User: The target is a GNAT family acetyltransferase from Eubacteriales, possibly just one domain of it: MISIEEYKQNPCEALSIPYWKAIDIIIPDNVKIIHNKNFDETLLEKYSDKQYFRLIHRLNYVPDFSSNNFAYKILSKEKTNEVADMINASYSHTDVFVSADYIKGLTETNVYFPELWIGAFDNTKLVGSIICDLDTKIGEGIIEWLQVLPEYRGKGIASVLVCKALNILKLNADFATVSGECDNITNPESIYRKCGFIGNDIWHILTQH

The starting binder is an antibody Fv: VH: DVQLQESGPSLVKPSQTLSLTCSVTGDFIFFRLISWIRKFPGNRLEYMGFVSIYGYPYYNPSLKSRISITRDTSKNQYYLDLNSVTTEDTATYYCANDGLIYWGQGTLVTVSA VL: DIVLTQSPATLSVTPGNSVSLSCRASQSVESSLHWYQQKSHESPRLLIKYASTPLSGIPSRFSGSGSGTDFTLSINSVETEDFGMYFCQQSRSSNKTFGGGTKLEIK

Co-folded model of the target and the binder:
């Protein structure tokens, strides 16, 4: 396992996932995880390939997006059913499912930071949310979940959520990272880049046929 | 594709500990938590509990004094321990992923002297 | 515990006919009610999530309805492959519970 100092020099090239998640993982024999700089397309003969971007935010500057007509509030840990419902409604056309029990489990990790759980509301209706981790040992903020209900997309909600989280992280962390599947049809990468995330790191998760 | 496989002894004596392993293969990024469920003779299903990939557990209150669900993420394995078993614990035991979408094939455990 | 009561316990049907299976909860589970099929020697198969949403690949003859305490699984034009046990399951609480099941058998 690389050192924290080695990781912090170039986090998104160093590991495919945040350091605190990587500490005890052994990759199964039928799986390879390879940075794009080491990728050889002949591997596609034996492997299926899922590609993930990793982006970094240095927290020097956070864009200021104008307010919209939505309210933004901290989501307490008693709201895990509502968060799970929001995520599942956002992916209702897919096989993606996230249980409230899993979301509650995120509040029990050593990287849980309540102020980084932010909801966007249309009156009393939760219409978007962001969930971030804070690893105080590393000084790393991590975006875990960002979603907006389909009928509320294109209204700037996601950008405001990200930037509100970044402003909190600016006071509490040295940098932030985010990952996502490259072929995600909601195109969350463009939102992260609009908010100041940068980088060109791509990771291949290869599963043997 | 996601596959789950239960393993362990098929016969356990009363008062002993029933210990089972769930091995998970395939696209491991979809495993947020693993649940254990058992099916008694007579087709009754009972949810036993879960453990998340971060080690957060939940146990059915009826089993809480006897049950432990743990994981070893380095091996993609999840464990069920049920202490002080009786013949009433005879059942087919299943593991399943978050949302109970993918289930293992099940393993029959008989508790008999 | 949230008790799920399924009725009838056994339902005999000639292939081609349609049936409805009932699940009633002892308290509201809102829409957190799911339907499973289990054939002999097989693991449970999730058919319908959140009362009315079929999983990908589930035949269109299966549909679910209801909310709160009263739920129905409907099978239009039953096929011979549909015979087996059907269970409802609630996920409103972490202490998930299952119904006692309905056996669908050939008449």
């Amino acid at each position: 396992m690389i050192s924290i100092e080695e990781y912090k020099q170039n986090p998104c090239e160093a590991l495919s996932i945040p350091y605190w998640k990587a500490i005890d993982i052994i990759i199964p024999d039928n799986v390879k995880i390879i940075h794009n700089k080491n990728f050889d397309e002949t591997l596609l003969e034996k492997y299926s390939d899922k590609q993930y971007f990793r982006l970094i935010h240095r927290l020097n500057y956070v864009p200021d997006f104008s307010s919209n007509n939505f309210a933004y509030k901290i989501l307490s840990k008693e709201k895990t059913n509502e968060v799970a419902d929001m995520i599942n409604a956002s992916y209702s056309h897919t096989d993606v499912f996230v249980s409230a029990d899993y979301i509650k489990g995120l509040t029990e990790t050593n990287v849980y930071f309540p102020e980084l759980w932010i909801g966007a509301f249309d009156n009393t209706k939760l219409v978007g949310s962001i969930i971030c981790d804070l690893d105080t040992k590393i000084g790393e903020g991590i975006i875990e979940w960002l979603q907006v209900l389909p009928e509320y997309r294109g209204k700037g909600i996601a950008s405001v959520l990200v930037c509100k989280a970044l402003n909190i992280l600016k006071l509490n962390a040295d940098f932030a990272t985010v990952s996502g599947e490259c072929d995600n049809i909601t195109n969350p990468e463009s939102i992260y880049r609009k908010c100041g995330f940068i980088g060109n790191d791509i990771w291949h998760i290869l599963t043997q046929h | 594709d996601v596959q789950l496989q239960e393993s362990g002894p098929s016969l356990v004596k009363p008062s002993q500990t029933l210990s089972l392993t769930c091995s998970v293969t395939g696209d491991f990024i979809f495993f947020r938590l693993i649940s254990w469920i058992r099916k008694f003779p007579g087709n009754r299903l009972e949810y036993m509990g879960f453990v998340s990939i971060y080690g957060y557990p939940y146990y059915n209150p009826s089993l809480k004094s006897r049950i432990s669900i743990t994981r070893d993420t380095s091996k993609n394995q999840y464990y069920l321990d049920l202490n002080s078993v009786t013949t009433e614990d005879t059942a087919t035991y299943y593991c399943a992923n978050d949302g109970l979408i993918y289930w293992g094939q099940g393993t029959l455990v008989t508790v008999s002297a | 515990d949230i008790v799920l009561t399924q009725s009838p316990a056994t339902l005999s049907v000639t292939p081609g006919n349609s049936v409805s299976l009932s699940c009633r909860a002892s308290q509201s589970v809102e829409s957190s009610l799911h339907w499973y099929q289990q054939k002999s020697h097989e693991s449970p198969r999730l058919l319908i999530k959140y009362a009315s949403t079929p999983l990908s690949g589930i035949p269109s003859r299966f549909s679910g309805s209801g909310s709160g305490t009263d739920f129905t699984l409907s099978i239009n034009s039953v096929e011979t492959e549909d015979f087996g046990m059907y269970f409802c399951q609630q996920s409103r609480s972490s202490n998930k519970t299952f119904g006692g099941g309905t056996k669908l058998e050939i008449k």

How does it sit?

Model: The structures and binding outcomes here are all predicted by a model, and none is measured. Numbering is sequential along each chain; binder residues carry VH or VL, and the rest are the target's.

The Fv covers the target's F97–S99 loop and the helix after it. VH I101 and VL Y50 lie against F97, while VH R32 hydrogen-bonds to its backbone and VH D98 bonds to S99. D101 forms a salt bridge with VL K96 and a hydrogen bond with VL S94. VH L33, F50, Y54 and Y56 line the helix.

User: What does VH D98F + VL K49M + VL S56H do?

Model: VH D98 hydrogen-bonds to the side chain and backbone of S99. VL K49 grazes T94 and V96, and VL S56 grazes D95. Computed binding goes down sharply, and the mutant has no reliable pose. Losing the bonds to S99 is a plausible cause, though the swaps cannot be separated here.

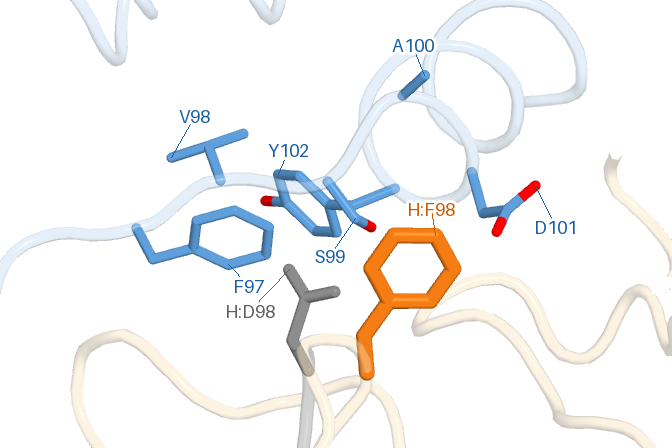
VH D98F laid onto the template's pose near target F97, S99 and D101, with the old side chain gray, the new one orange and target residues blue. Each close-up shows one of several predicted models, with close polar atoms joined by dashes; only those that persist from model to model count as bonds in the text.

User: What about VL Y50M?

Model: The tyrosine rests on F97. With the swap, computed binding is about level, so the template stays. Methionine touches F97 and D85, and VL H34, L46 and K49 also close around F97. A flexible nonpolar chain can apparently stand in for the ring.

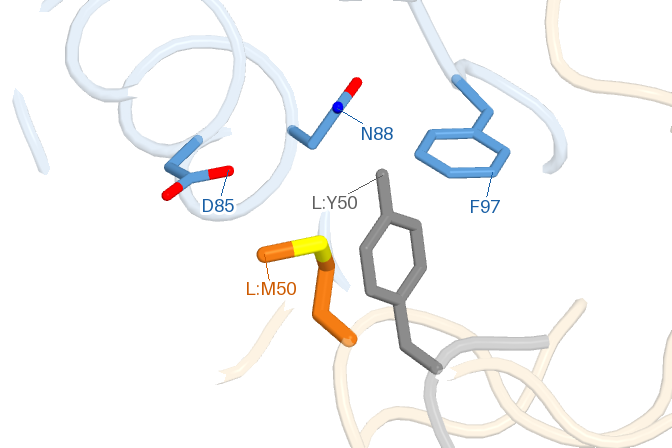
VL Y50M with target D85, N88 and F97.

User: And VL T53Q?

Model: This CDR-L2 threonine has no consistent contact with the target. The modelled interface improves, and the mutant becomes the template. Glutamine reaches S92, VL H34 and K49 settle against F97, and VL S56 gains a backbone hydrogen bond with D95, although VH R32 leaves W145. The longer polar side chain probably spans a gap that threonine cannot, helping seat the light chain.

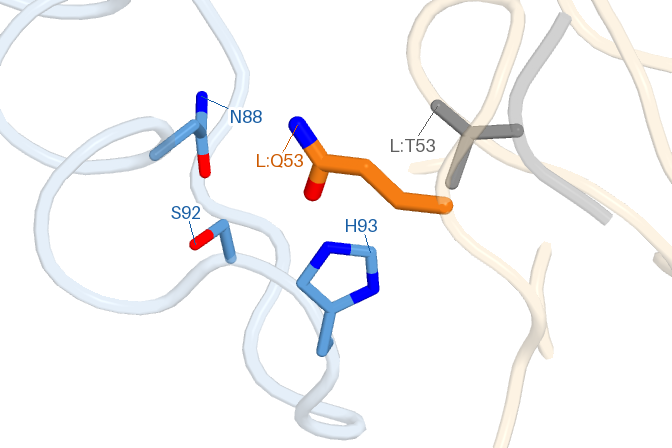
VL T53Q with target N88, S92 and H93.

User: How does VH F30R fare?

Model: The phenylalanine only brushes K50. Computed binding hardly moves, and the swap is not kept. Arginine puts a positive charge near that lysine, but both side chains are flexible, which may be why the repulsion costs little.

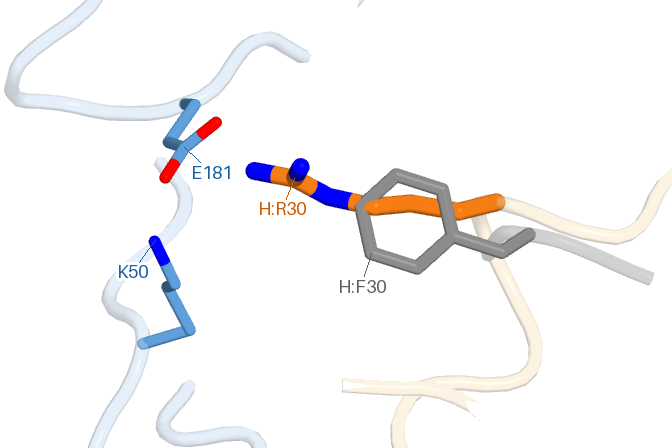
VH F30R with target K50 and E181.

User: What happens with VL P54S?

Model: The proline makes glancing contact with H93. The modelled interface is no better or worse, so proline stays. Serine hydrogen-bonds to H93, and VL K49 gains a bond to the Y91 backbone. Such bonds may do little more than replace bonds to water.

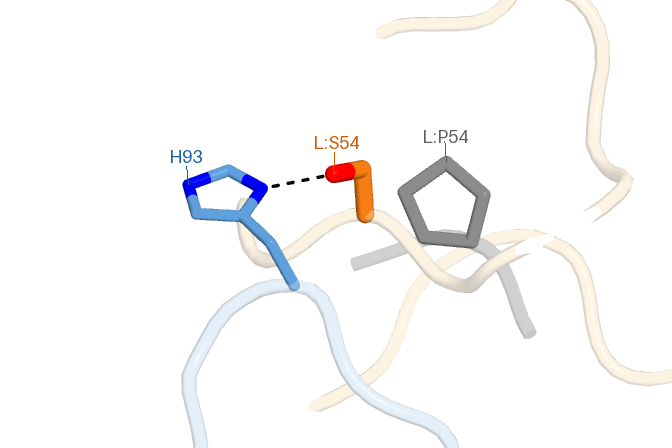
VL P54S beside target H93.

User: What comes of VH D27L + VH F50Q + VH D98L?

Model: VH D27 forms a salt bridge with K50, VH F50 lies against D101, and VH D98 holds S99. Computed binding goes down steeply, with no dependable pose. Leucine's side chain cannot hydrogen-bond to S99, so suspicion again falls on VH 98, but the other swaps may contribute.

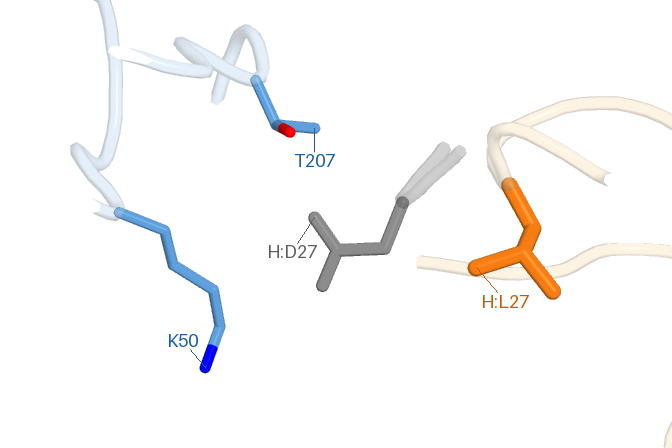
VH D27L with target K50 and T207.

User: And VH I53F + VH Y54F + VL R92F?

Model: VH I53 has no stable contact. VH Y54 touches W20, K21, Y102 and T109 and hydrogen-bonds to Y102, while VL R92 touches N81 and pairs with D85. The modelled interface deteriorates, and the template stands.

VH F53 still reaches nothing, and VH F54 keeps only W20 and T109. VL F92 stays on N81, adding a backbone hydrogen bond, but cannot form the salt bridge. VH D98 also loses its bond to the S99 backbone. The missing polar contacts may explain the decline, though no single swap can be blamed.

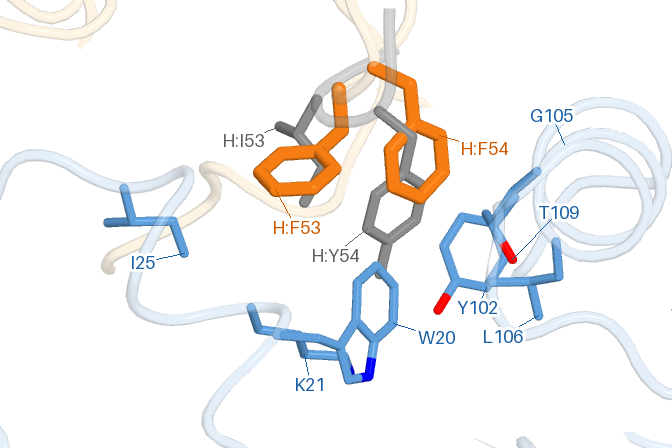
VH Y54F + VH I53F with target W20, K21, Y102 and T109.

User: What about VH D27N + VH I101V + VL L55M?

Model: VH D27 has its salt bridge with K50, VH I101 sits against F97, and VL L55 just reaches D95. Computed binding goes up, and all three swaps enter the template. Asparagine only skims K50, valine keeps the F97 contact, and methionine rests more fully on D95. VL K49 also bonds to the Y91 backbone. A closer fit along this loop could be the reason, but this mutant alone cannot assign credit.

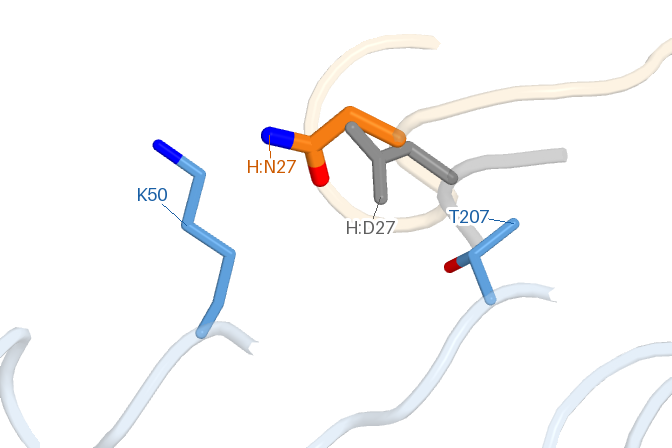
VH D27N with target K50 and T207.

User: How does VL P54S do on this template?

Model: Here the proline has no regular contact. Computed binding is essentially unchanged, and the swap is left out. The serine residue makes a backbone hydrogen bond with H93, and VH F28 and VL L46 gain contacts, while VH N76 leaves P28. On both templates, bonding to H93 seems to add little.

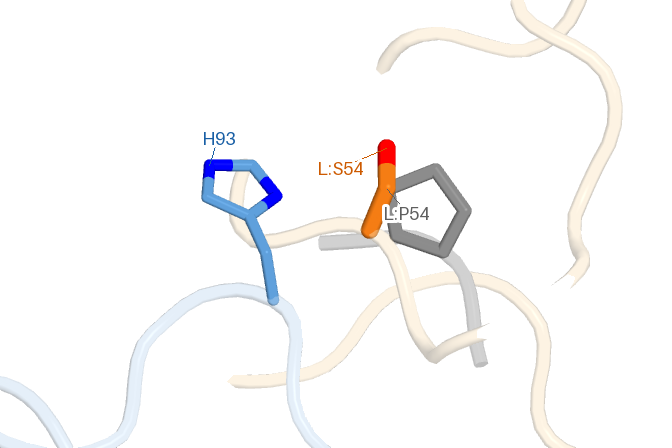
VL P54S next to target H93.

User: What does the reversal VH N27D do?

Model: The asparagine is only lightly in touch with K50. The modelled interface deteriorates, so asparagine stays. Aspartate restores the salt bridge with K50, and VH F28 picks up V31, so the contacts do not explain the loss. Perhaps stripping water from the charge costs more than the pairing returns. This swap does show that asparagine contributes in this template.

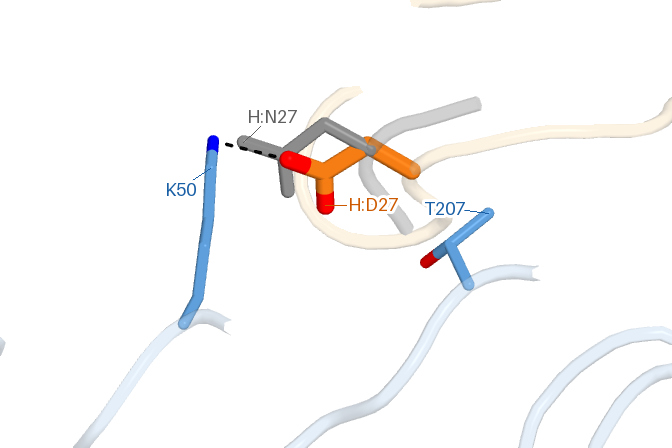
VH N27D with target K50 and T207.

User: And VH D98T?

Model: The aspartate still bonds to both the side chain and backbone of S99. Computed binding goes down heavily, leaving no trustworthy pose, and the swap is dropped. This isolates the position: even a small polar replacement is not enough. The carboxylate's charge and geometry probably anchor CDR-H3 on S99, which also fits the phenylalanine and leucine mutants.

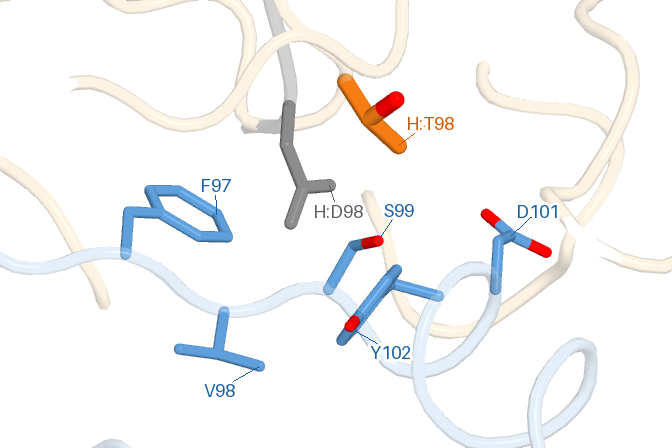
VH D98T laid onto the template's pose near target F97, S99 and D101.

User: What happens with VH G99L + VL K49W + VL Y50M?

Model: VH G99 grazes F97 and S99. VL K49 hydrogen-bonds to the backbones of Y91, T94 and V96, and VL Y50 bonds to N88; both also flank F97. The modelled interface deteriorates severely, and the template is unchanged.

The pose shifts. VH L99 presses on F97 and S99, VL W49 keeps F97 but loses the backbone bonds, and VL M50 has no lasting contact. Methionine alone is tolerated on the starting design, so crowding by leucine or tryptophan and the loss of the lysine's bonds are likelier causes.

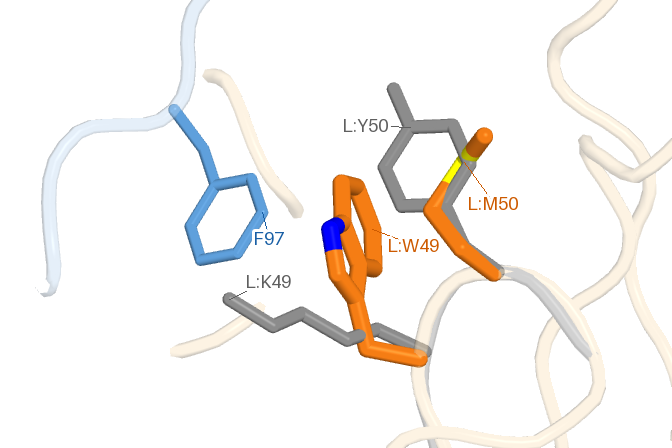
VL K49W + VL Y50M near target F97, with the old binder laid onto the new pose.

User: How about VH Y54K?

Model: The tyrosine hydrogen-bonds to K21 and lies against I23, Y102 and L106. Computed binding holds roughly steady, and tyrosine is retained. Lysine touches W20 and forms a salt bridge with D24, while VH Y56 loses G105. The new pairing may offset the lost ring contacts.

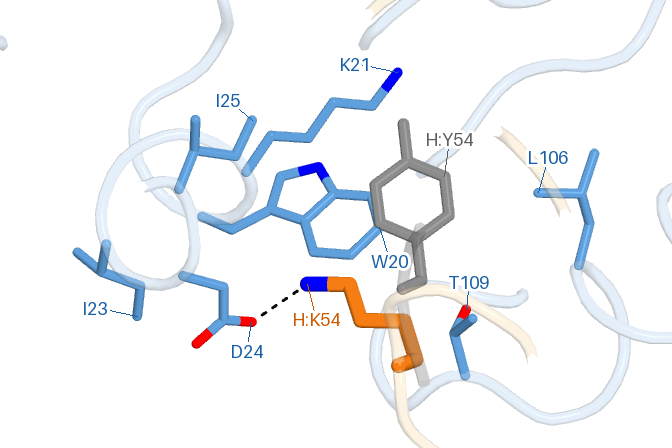
VH Y54K with target W20, K21, I23, D24 and L106.

User: And VH F31A?

Model: This phenylalanine has no persistent target contact. The modelled interface comes out much the same, so the template stays. Alanine touches nothing either, although VH L33 loses D101 and Y102, and VH Y54 loses its packing on K21. The ring may support its neighbours without mattering much overall.

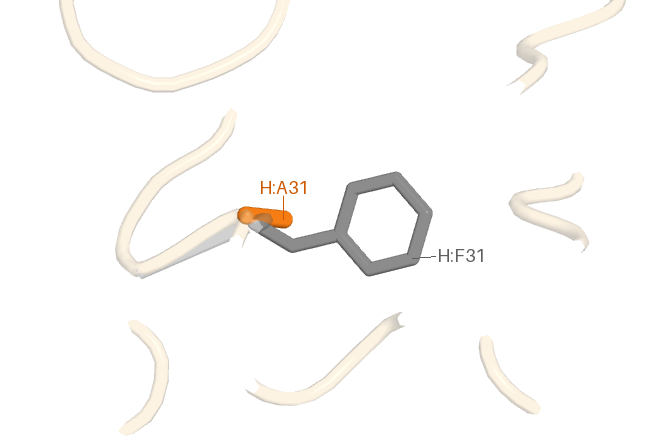
VH F31A, with no target residue close enough to draw.

User: What does VH I29F + VH I34P + VL M55L do?

Model: VH I29 rests on Y52, VH I34 is out of contact, and VL M55 lies on D95. Computed binding goes down, and none of the swaps is kept. VH F29 meets I25, I27 and I33 instead of Y52, VH P34 touches nothing, and VL L55 keeps D95. VH R32 loses V98, and VH Y54 loses packing on K21 and Y102. The larger ring or the proline may distort CDR-H1, but the cause is not isolated.

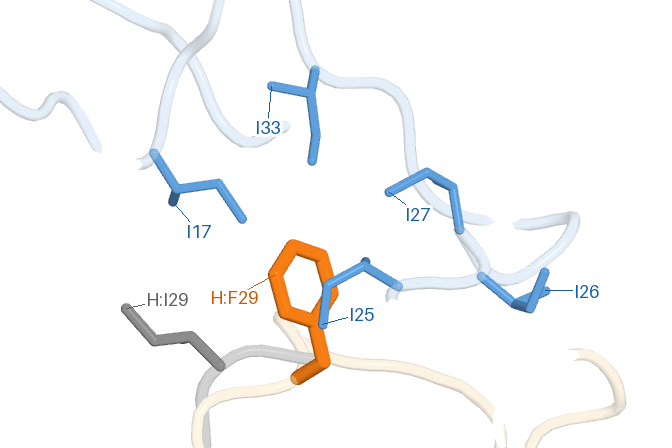
VH I29F near target I25, I27 and I33, with the old binder laid onto the new pose.

User: What about VL S93E?

Model: The serine makes no regular contact with the target. Computed binding shows no real change, and serine stays. Glutamate finds no partner either, presumably remaining in solvent.

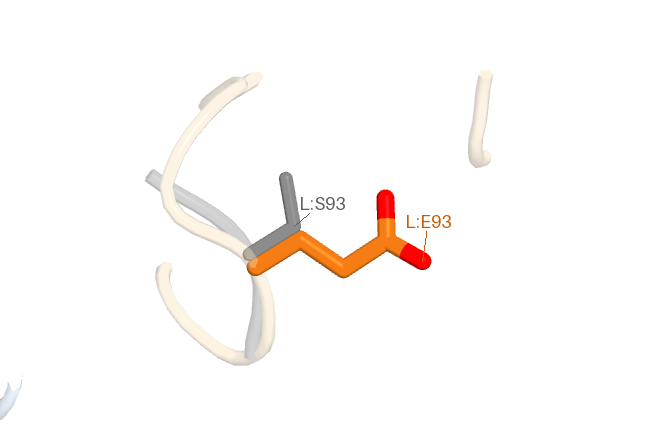
VL S93E, with no target residue near enough to show.

User: Which design is best overall?

Model: The template carrying VH D27N + VH I101V + VL T53Q + VL L55M. Its computed binding is far above the starting design's, with moderate confidence in the modelled interface.

Its sequences are: VH: DVQLQESGPSLVKPSQTLSLTCSVTGNFIFFRLISWIRKFPGNRLEYMGFVSIYGYPYYNPSLKSRISITRDTSKNQYYLDLNSVTTEDTATYYCANDGLVYWGQGTLVTVSA VL: DIVLTQSPATLSVTPGNSVSLSCRASQSVESSLHWYQQKSHESPRLLIKYASQPMSGIPSRFSGSGSGTDFTLSINSVETEDFGMYFCQQSRSSNKTFGGGTKLEIK

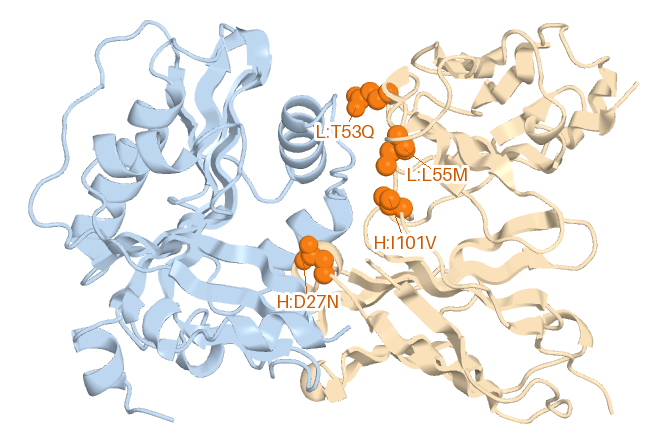
The whole final complex, with the target pale blue, the binder pale orange and side chains that differ from the start as orange spheres.

User: So what does this target want from a binder?

Model: The predictions favor a close fit along target residues Y91 to Y102. The clearest requirement is aspartate at VH 98, bonding to S99. F97 is surrounded by VH V101 and VL H34, K49 and Y50, with the lysine also bonding to the loop's backbone. VH R32 on the F97 backbone and VL S94 and K96 on D101 persist from the start, though no swap tests them.

At the edges, the predictions favor glutamine at VL 53 to reach S92, and asparagine over aspartate at VH 27 near K50. VH V101 and VL M55 belong to an improved combination, with their separate worth unknown. VH 30, 31 and 54 and VL 50, 54 and 93 each tolerate a swap without gain.

The predictions argue against replacing VH D98 and, less certainly, against adding bulk at VH 99 and VL 49 together or remodelling CDR-H1 with phenylalanine and proline. An extra hydrogen bond or salt bridge at the rim does not by itself raise computed binding.